The target was a GAF domain-containing protein from Methylobacterium, with the sequence: MDRSQVKLEEAHHRLLRVRSLDELVIVLRETARQIAGSDGIAVVLRDGAFCRYVAEDAVGPLWRGQRFPLEACISGWAMLNRQPAVVPDIERDPRVPAWAYKAASMRSLVMVPIGAPVPVAALGSYWCTFVEPDPDTVQRLQALADMATAALTRLHFAVA

The starting design was a 63-residue minibinder, with the sequence: MVEYFKERGESVDEMVRAYRRIRRSIFELLKRLTGVDDSQREEYERQAEEDIEFLRREWEELR

The two are predicted to dock like this:
């Protein structure tokens, strides 16, 4: 079993046990980078009309603490369109403001929304080199997002 | 979410209540992590209610 799959199974086990949204965000921050095999990850929350970057694990600083209009960032696109964004080349994708990613040296990304049917969060994964994100990597990130969505629902539905 | 609740035979009102709790929980987390304050609550809640109206339409269309 490879390290990405082992980490995904760890994340699943932990997400089944989270007792708060704070803990959910911590699990994502601690596991998602190895699940993706990437140079960075960011956890994004919907902050009204903005995306708020609230957690990260990356080779260098990303955007933690910053916010961007939903219509001006790829995490907003993923949440508003309720579907993943797979971006093999940031400089060639019109949905992505390439200038925002140059300072972090990121060349490709996958952004998956969390919360259905109207997402309330997103998980982004980033690579510093040109890497065509393969289908298995996207599937693992989607599985993680689905587990996070289930945990989010469980925390707020099973209040009896 | 809509499919999850329908598969369990639950009402749209139960789904809406759960979603509303989710949005409130997100706002409270944002206050803890980023210094967003209560002055933004009314706008945040207004946008959440717009999304809830979308959820109700999705519920009816899936029948």
């Amino acid at each position: 079993m490879d390290r990405s799959q082992v980490k995904l199974e760890e994340a699943h086990h932990r997400l089944l046990r989270v007792r708060s949204l704070d803990e959910l965000v911590i699990v994502l921050r601690e596991t998602a980078r190895q699940i993706a095999g990437s140079d960075g990850i960011a956890v994004v929350l919907r902050d009204g009309a903005f995306c708020r970057y609230v957690a990260e694990d990356a080779v260098g600083p990303l955007w933690r603490g910053q916010r961007f209009p939903l219509e001006a960032c790829i995490s907003g696109w993923a949440m508003l369109n309720r579907q993943p964004a797979v971006v093999p080349d940031i400089e060639r994708d019109p949905r992505v403001p390439a200038w925002a990613y140059k300072a972090a040296s990121m060349r490709s990304l996958v952004m998956v929304p969390i919360g259905a049917p109207v997402p309330v969060a997103a998980l982004g994964s980033y690579w510093c080199t040109f890497v065509e994100p393969d289908p298995d990597t996207v599937q693992r990130l989607q599985a993680l997002a689905d587990m996070a969505t289930a945990a989010l629902t469980r925390l707020h539905f099973a209040v009896a | 979410m809509v499919e999850y609740f329908k598969e369990r035979g639950e009402s749209v009102d139960e789904m809406v209540r759960a979603y509303r709790r989710i949005r409130r929980s997100i706002f409270e987390l944002l206050k803890r992590l980023t210094g967003v304050d209560d002055s933004q609550r009314e706008e945040y809640e207004r946008q959440a209610e717009e999304d809830i109206e979308f959820l109700r339409r999705e519920w009816e269309e899936l029948r």

The site on the target combined helical residues (L21, D22, L152, T153, H156 and F157), strand residues (L45, R46, D47, R52, V54 and V120) and loops that included G48, R82, P117 and V118. The binder's second helix lay across this surface, presenting Y19, I22, I26, L29, L30 and L33 to largely nonpolar side chains. Its first helix reached target T153 and F157, and its third ran past target G48, R82 and V118.

Every structure and effect described here came from computation rather than measurement. Each mutant was built on, and compared with, the incumbent, meaning the best design up to that point. All changes were made in the binder.

## Mutant 1: S25D

With S25D in place, the binder was predicted to match the incumbent. Binder S25, in the second helix, lay against target H156 and formed a hydrogen bond with it. Aspartate did both as well, which suggested that another short, polar side chain could do the same job. Elsewhere, binder Y19 lost its hydrogen bond to the backbone of target V118, at no evident net cost. The change was not kept.

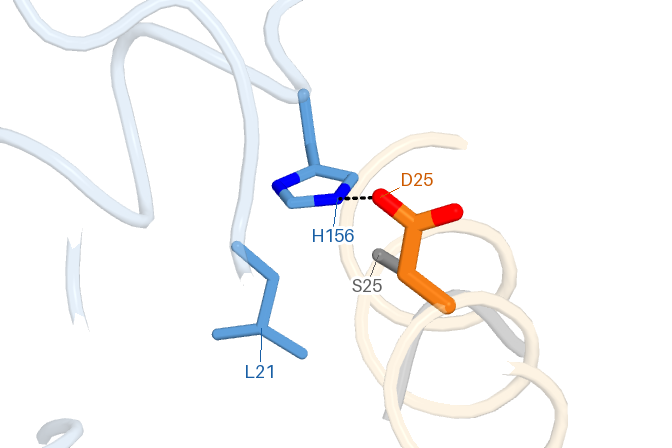
S25D near target L21 and H156, with the old side chain in gray, the new one in orange and the target's residues in blue. Dashes in these pictures mark polar contacts in a single prediction; some don't hold up in repeat predictions, and the text doesn't count them.

## Mutant 2: E10R

The E10R mutant had a predicted affinity about level with the incumbent's. Position 10, in the loop between the binder's first two helices, touched target F157 both before and after the charge was reversed. Glutamate and arginine each have methylene groups that can rest on an aromatic ring, which may explain the indifference. The starting design remained the incumbent.

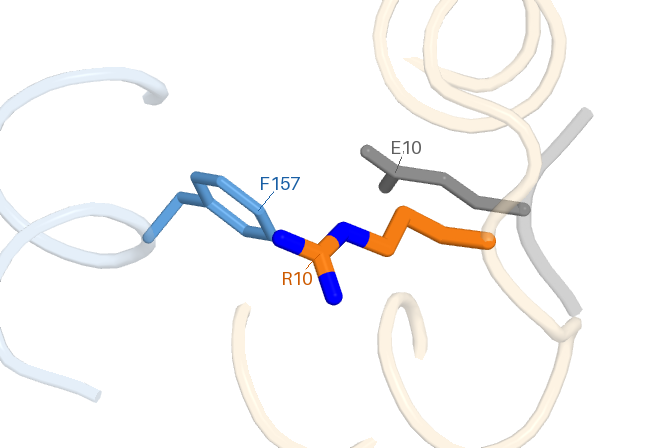
E10R beside target F157.

## Mutant 3: L29I

The binder carrying L29I was predicted to bind more weakly than the incumbent. Isoleucine met the same target residues as leucine had, L21, D22 and L45, but contacts slipped elsewhere: binder E10 left target F157, S25 lay less closely against target H156, and Y19 lost its hydrogen bond. Isoleucine branches nearer the backbone than leucine does, so it may have seated the second helix slightly differently. Leucine was retained.

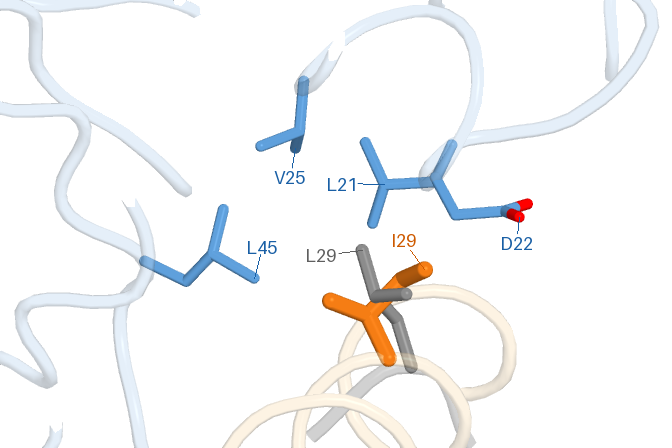
L29I among target L21, D22, V25 and L45.

## Mutant 4: E10K

Relative to the incumbent, E10K gave an equivalent binder in the prediction. Lysine rested on target F157, as glutamate and arginine had. In this background, a long side chain of either charge appeared to serve in the loop, and the change was set aside.

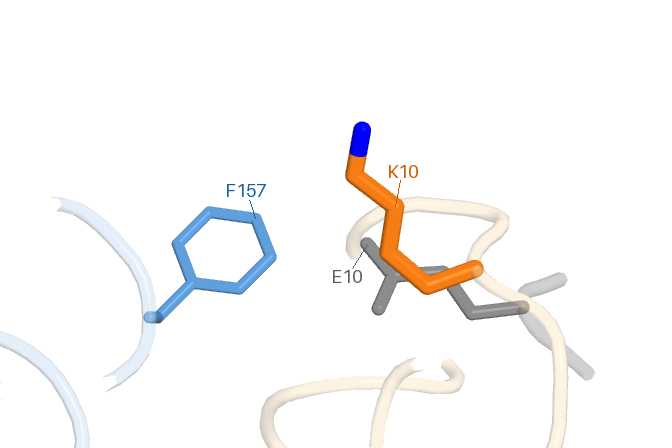
E10K beside target F157.

## Mutant 5: I26F

In the I26F mutant, the predicted association with the target was far weaker than in the incumbent. Binder I26 had sat in the middle of the second helix's binding face, among target L21, L45 and V120. The mutant could not be placed reliably on the target, so its contacts were unknown. Phenylalanine is also hydrophobic, but its rigid ring was probably too large for a space that suited isoleucine. I26 stayed.

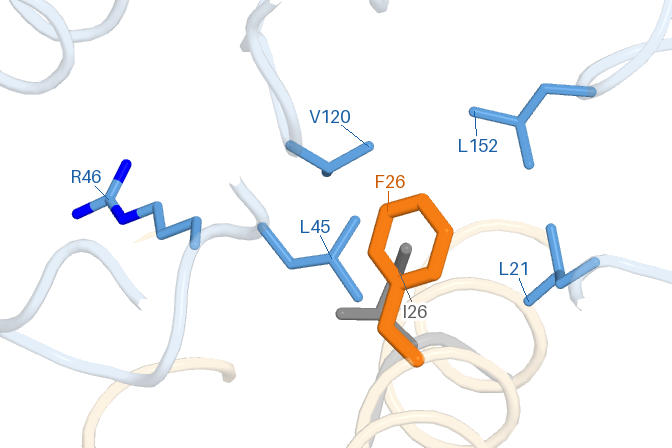
I26F with target L21, L45, R46, V120 and L152.

## Mutant 6: Y19M/D51W

With Y19M/D51W in place, the binder was predicted to fall far short of the incumbent. Binder Y19 had covered target V118 and V120 and hydrogen-bonded to the V118 backbone. Binder D51, in the third helix, had also touched V118 and formed a salt bridge with target R46. The pair of changes removed an aromatic ring at one position and replaced a small acid with a bulky ring at the other. No dependable model of the complex emerged, and the loss could not be assigned to either change. Both were discarded.

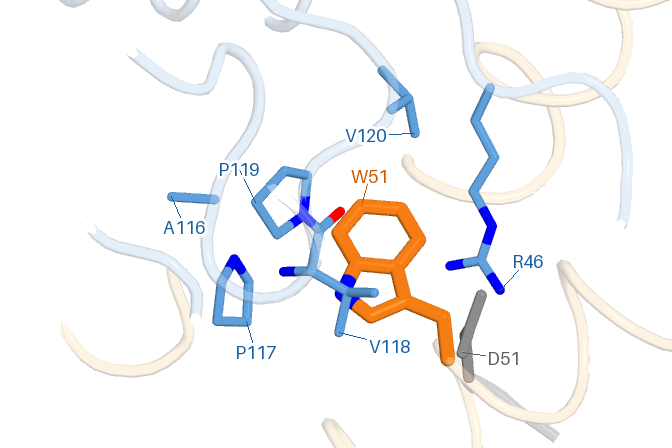
D51W, with the mutant laid onto the earlier design's pose, near target R46, P117, V118 and V120.

## Mutant 7: D51N

D51N lowered the predicted affinity relative to the incumbent. Asparagine is nearly the size of aspartate but carries no charge, so it could not reproduce the salt bridge to target R46. The mutant's position on the target was uncertain, but the comparison suggested that the negative charge was useful here. Aspartate was retained.

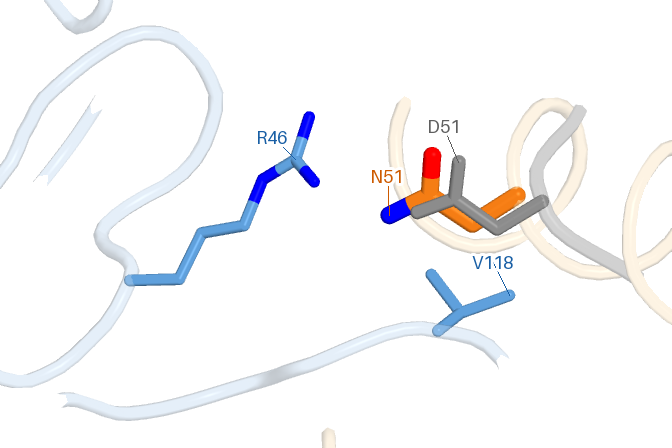
D51N near target R46 and V118.

## Mutant 8: I22A

The I22A mutant was predicted to bind far more weakly than the incumbent. Binder I22, in the second helix, had nestled among target V120, L152 and H156. Alanine's methyl group would leave much of that space empty, a likely reason why no convincing bound arrangement was found. The change was rejected.

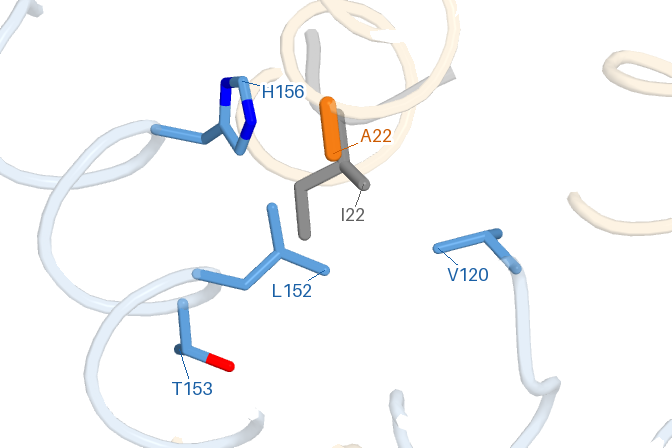
I22A among target V120, L152, T153 and H156.

## Mutant 9: S25I

Relative to the incumbent, S25I made a poorer predicted binder. Isoleucine had no side-chain group to replace serine's hydrogen bond with target H156, and it added branched bulk beside that residue. Either could have mattered, and the modelled complex was too uncertain to distinguish them. Serine stayed.

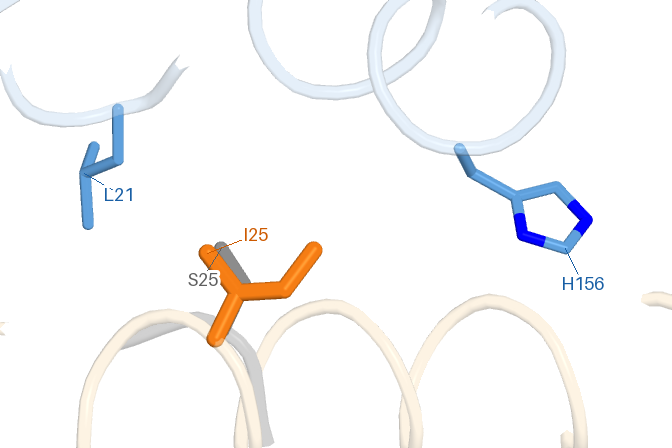
S25I near target L21 and H156.

## Mutant 10: I22S

In the I22S mutant, binding was computed to be far weaker than in the incumbent, and no trustworthy placement was obtained. Serine, like alanine, was too short to fill the space beside target V120, L152 and H156, and it brought a hydroxyl into largely nonpolar surroundings. Together, these results suggested that position 22 needed hydrophobic volume. Isoleucine was retained.

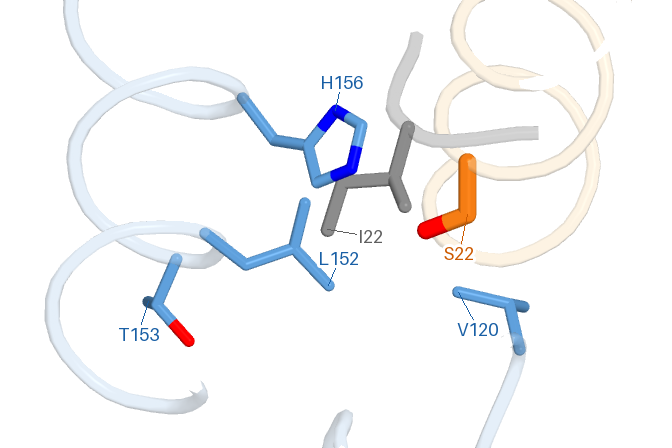
I22S among target V120, L152, T153 and H156.

## Mutant 11: S25L

With S25L in place, the binder was predicted to underperform the incumbent by a wide margin. Its bound position could not be established. Like isoleucine, leucine was larger than serine and lacked a polar group for target H156. Since aspartate had been tolerated, the position appeared to favor short side chains capable of hydrogen bonding. The incumbent was unchanged.

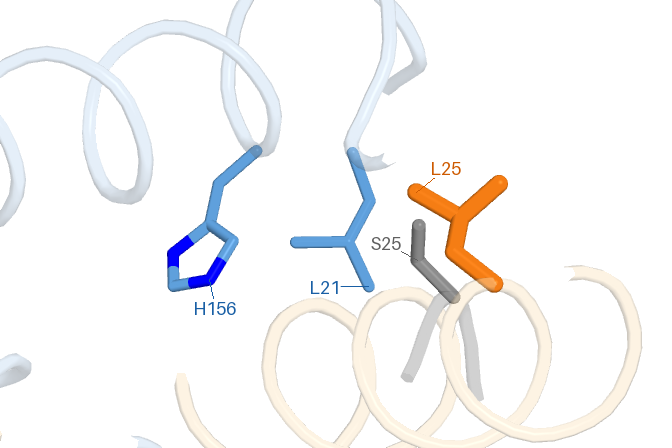
S25L near target L21 and H156.

## Mutant 12: Y19F/R21G

Y19F/R21G raised the predicted affinity above the incumbent's. Binder F19 still covered target V118 and V120, although without a hydroxyl it gave up the hydrogen bond to the V118 backbone. Binder R21 had leaned on target H156 and hydrogen-bonded to its backbone; G21 instead made a hydrogen bond to H156 through its own backbone. Binder A18 came into contact with H156, and binder Y4 and R8 with target F157, while binder Y44 drew away from target D47 and G48, and S25 eased off H156.

Removing the arginine side chain may have let the helix settle closer, and phenylalanine may have suited the valines better. Neither change was tested alone, so the credit belonged to the pair. This mutant became the incumbent.

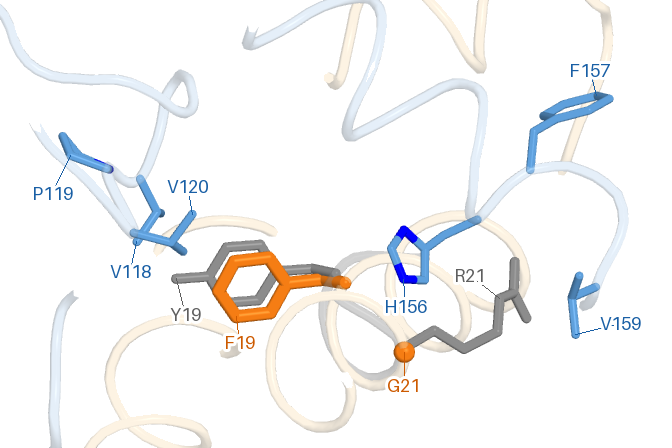
Y19F/R21G with target V118, V120, H156 and F157.

## Mutant 13: E10R

Introduced into the new incumbent, E10R gave a binder predicted to bind more strongly. Arginine touched target F157, as glutamate had, and no other contacts changed. A guanidinium group can interact favorably with an aromatic ring, but the same change had been neutral in the starting design, and the contacts did not explain the difference. Its value evidently depended on the background. E10R was carried forward with Y19F/R21G.

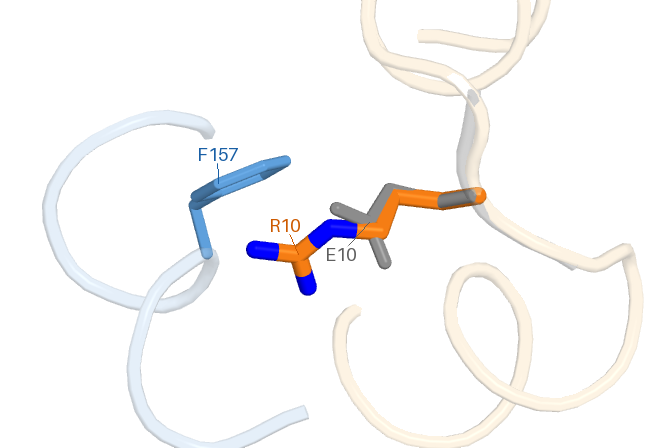
E10R beside target F157.

## Mutant 14: S25D

Relative to this incumbent, S25D again gave an equivalent predicted binder. Aspartate preserved the hydrogen bond to target H156 and added close contact with H156 and target L21, while binder R10 gained a hydrogen bond to the backbone of target F157. These additions brought no clear benefit, perhaps because partly burying a charge carried a cost of its own. Serine was kept.

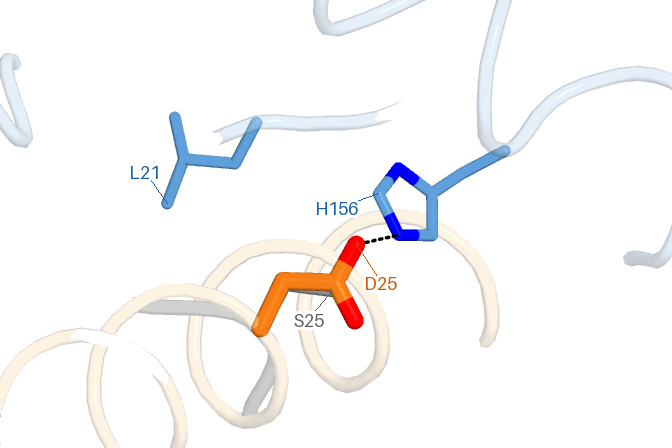
S25D near target L21 and H156.

## Mutant 15: F27L

In the F27L mutant, the predicted interaction was stronger than in the incumbent. Position 27 lay in the binder's second helix, but neither phenylalanine nor leucine made a persistent contact with the target. The only new contact was between binder S25 and target L21. The effect was therefore probably indirect, perhaps a small adjustment in how the binder's helices fitted together. F27L joined the incumbent.

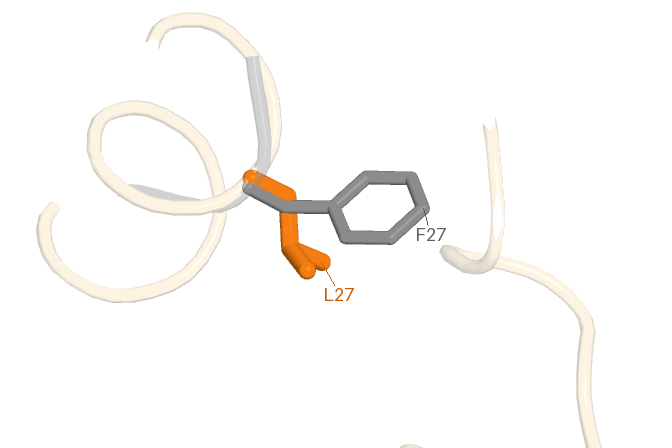
F27L, with no target residue close enough to be drawn.

## Mutant 16: A18H

With A18H in place, the binder was predicted to underperform the incumbent. Binder A18, in the second helix, had rested against target H156. Histidine gave up that contact, touched target T153 and F157, and hydrogen-bonded to the backbone of target L152 and T153. Binder Y4 also reached target R154, and L29 reached target D22. A richer set of contacts thus came with a poorer result, possibly because the larger side chain disturbed the close approach to H156. Alanine stayed.

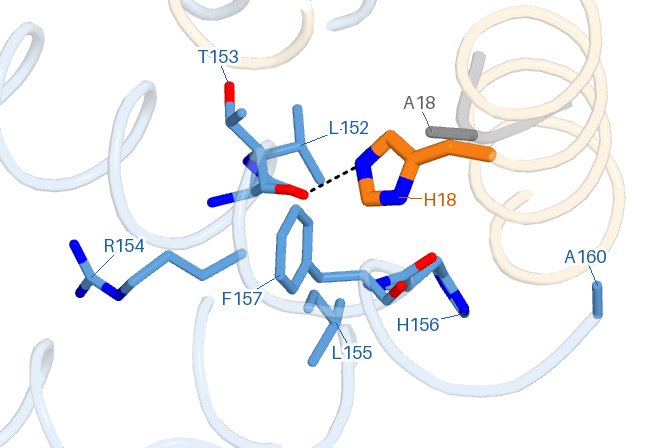
A18H with target L152, T153, H156 and F157.

## Mutant 17: D51E

D51E decreased the predicted affinity relative to the incumbent. By this stage binder D51 touched target V118 but no longer formed a salt bridge with target R46. The longer glutamate restored that bridge and kept the V118 contact, but binder F19 lost target V120 and binder S25 lost target L21. The ion pair may have come at the expense of the second helix's fit. Taken with D51N, this suggested that both the charge and the short reach of aspartate mattered, and D51 was retained.

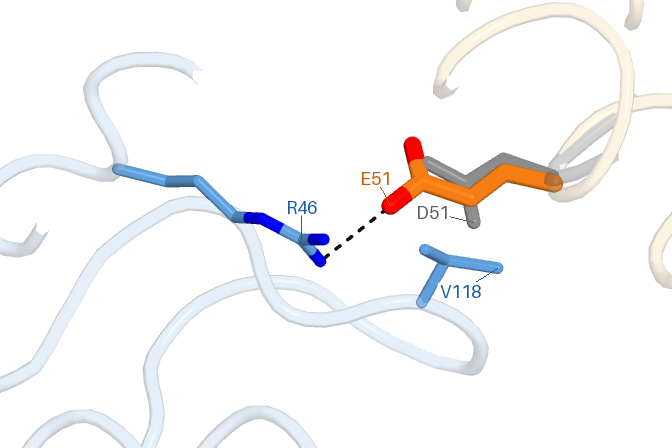
D51E near target R46 and V118.

## Mutant 18: E14D

The E14D mutant was predicted to bind about as strongly as the incumbent. Position 14, early in the binder's second helix, only grazed target A160 with either side chain. Shortening an acid at the edge of the interface apparently altered little, and the change was not adopted.

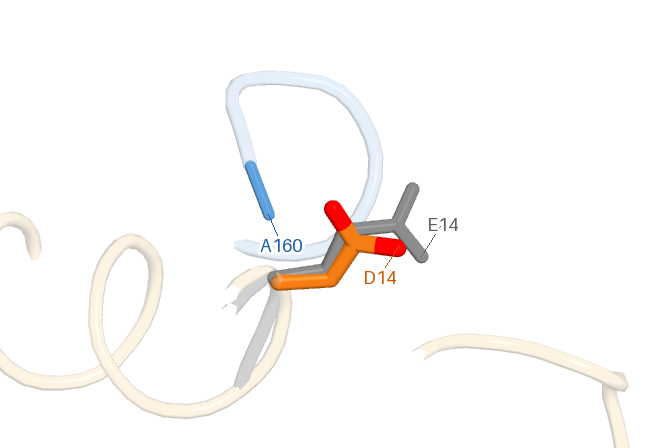
E14D near target A160.

## Mutant 19: S25L

Relative to the incumbent, S25L made a far poorer predicted binder. Serine had touched target L21 and hydrogen-bonded to target H156, whereas leucine merely brushed target L21 and L155. Binder G21 also lost its hydrogen bond to H156, and binder V2 and R8 parted from target P117 and F157, respectively. This pattern suggested that leucine's bulk had displaced the binder, in keeping with the earlier hydrophobic changes at this position. The change was rejected.

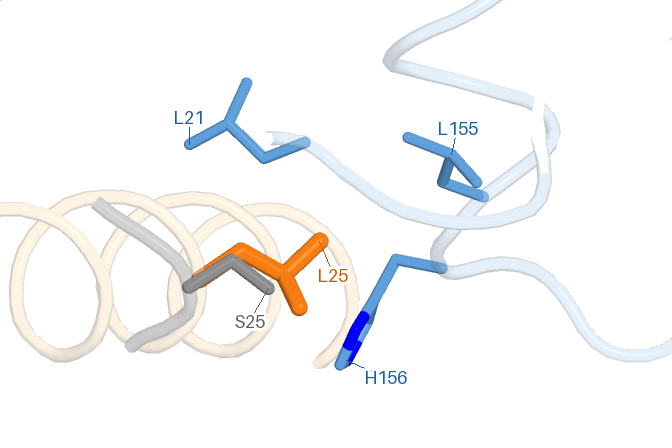
S25L near target L21, L155 and H156.

## The final design

The best design overall carried E10R/Y19F/R21G/F27L. It was predicted to bind far better than the starting design, and its interface was modelled with confidence.

Its sequence was: MVEYFKERGRSVDEMVRAFRGIRRSILELLKRLTGVDDSQREEYERQAEEDIEFLRREWEELR

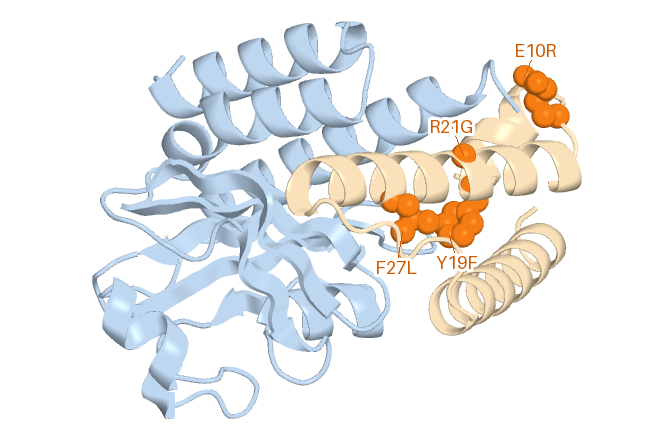
The whole final complex, with the target in pale blue, the binder in pale orange and the side chains that differ from the start as orange spheres.

## What the target wanted

The predictions favored a binder whose second helix presented closely fitted hydrophobic side chains. Binder I22 filled the space at target V120, L152 and H156, I26 lay among target L21, L45 and V120, and L29 met target L21 and L45. Shrinking position 22, putting a ring at 26 or moving the branch at 29 was disfavored. An aromatic ring at binder position 19 covered target V118 and V120 and did not appear to need a hydroxyl.

Around target H156, the predictions favored small binder residues: alanine at 18, serine or aspartate at 25, and glycine at 21, although glycine was tested only alongside F19. Target F157 accepted long side chains at binder position 10, with arginine preferred once Y19F/R21G was present. Aspartate was favored at binder position 51, near target R46 and V118, and leucine at 27 helped without steadily touching the target. Binder L30, L33 and the salt bridge from R32 to target D22 persisted in the final model but were never tested.

The clearest things to avoid, by these predictions, were an underfilled position 22, an oversized position 26 and hydrophobic bulk at 25. Extra hydrogen bonds or salt bridges, as with H18 and E51, did not pay when they came with the loss of existing close contacts.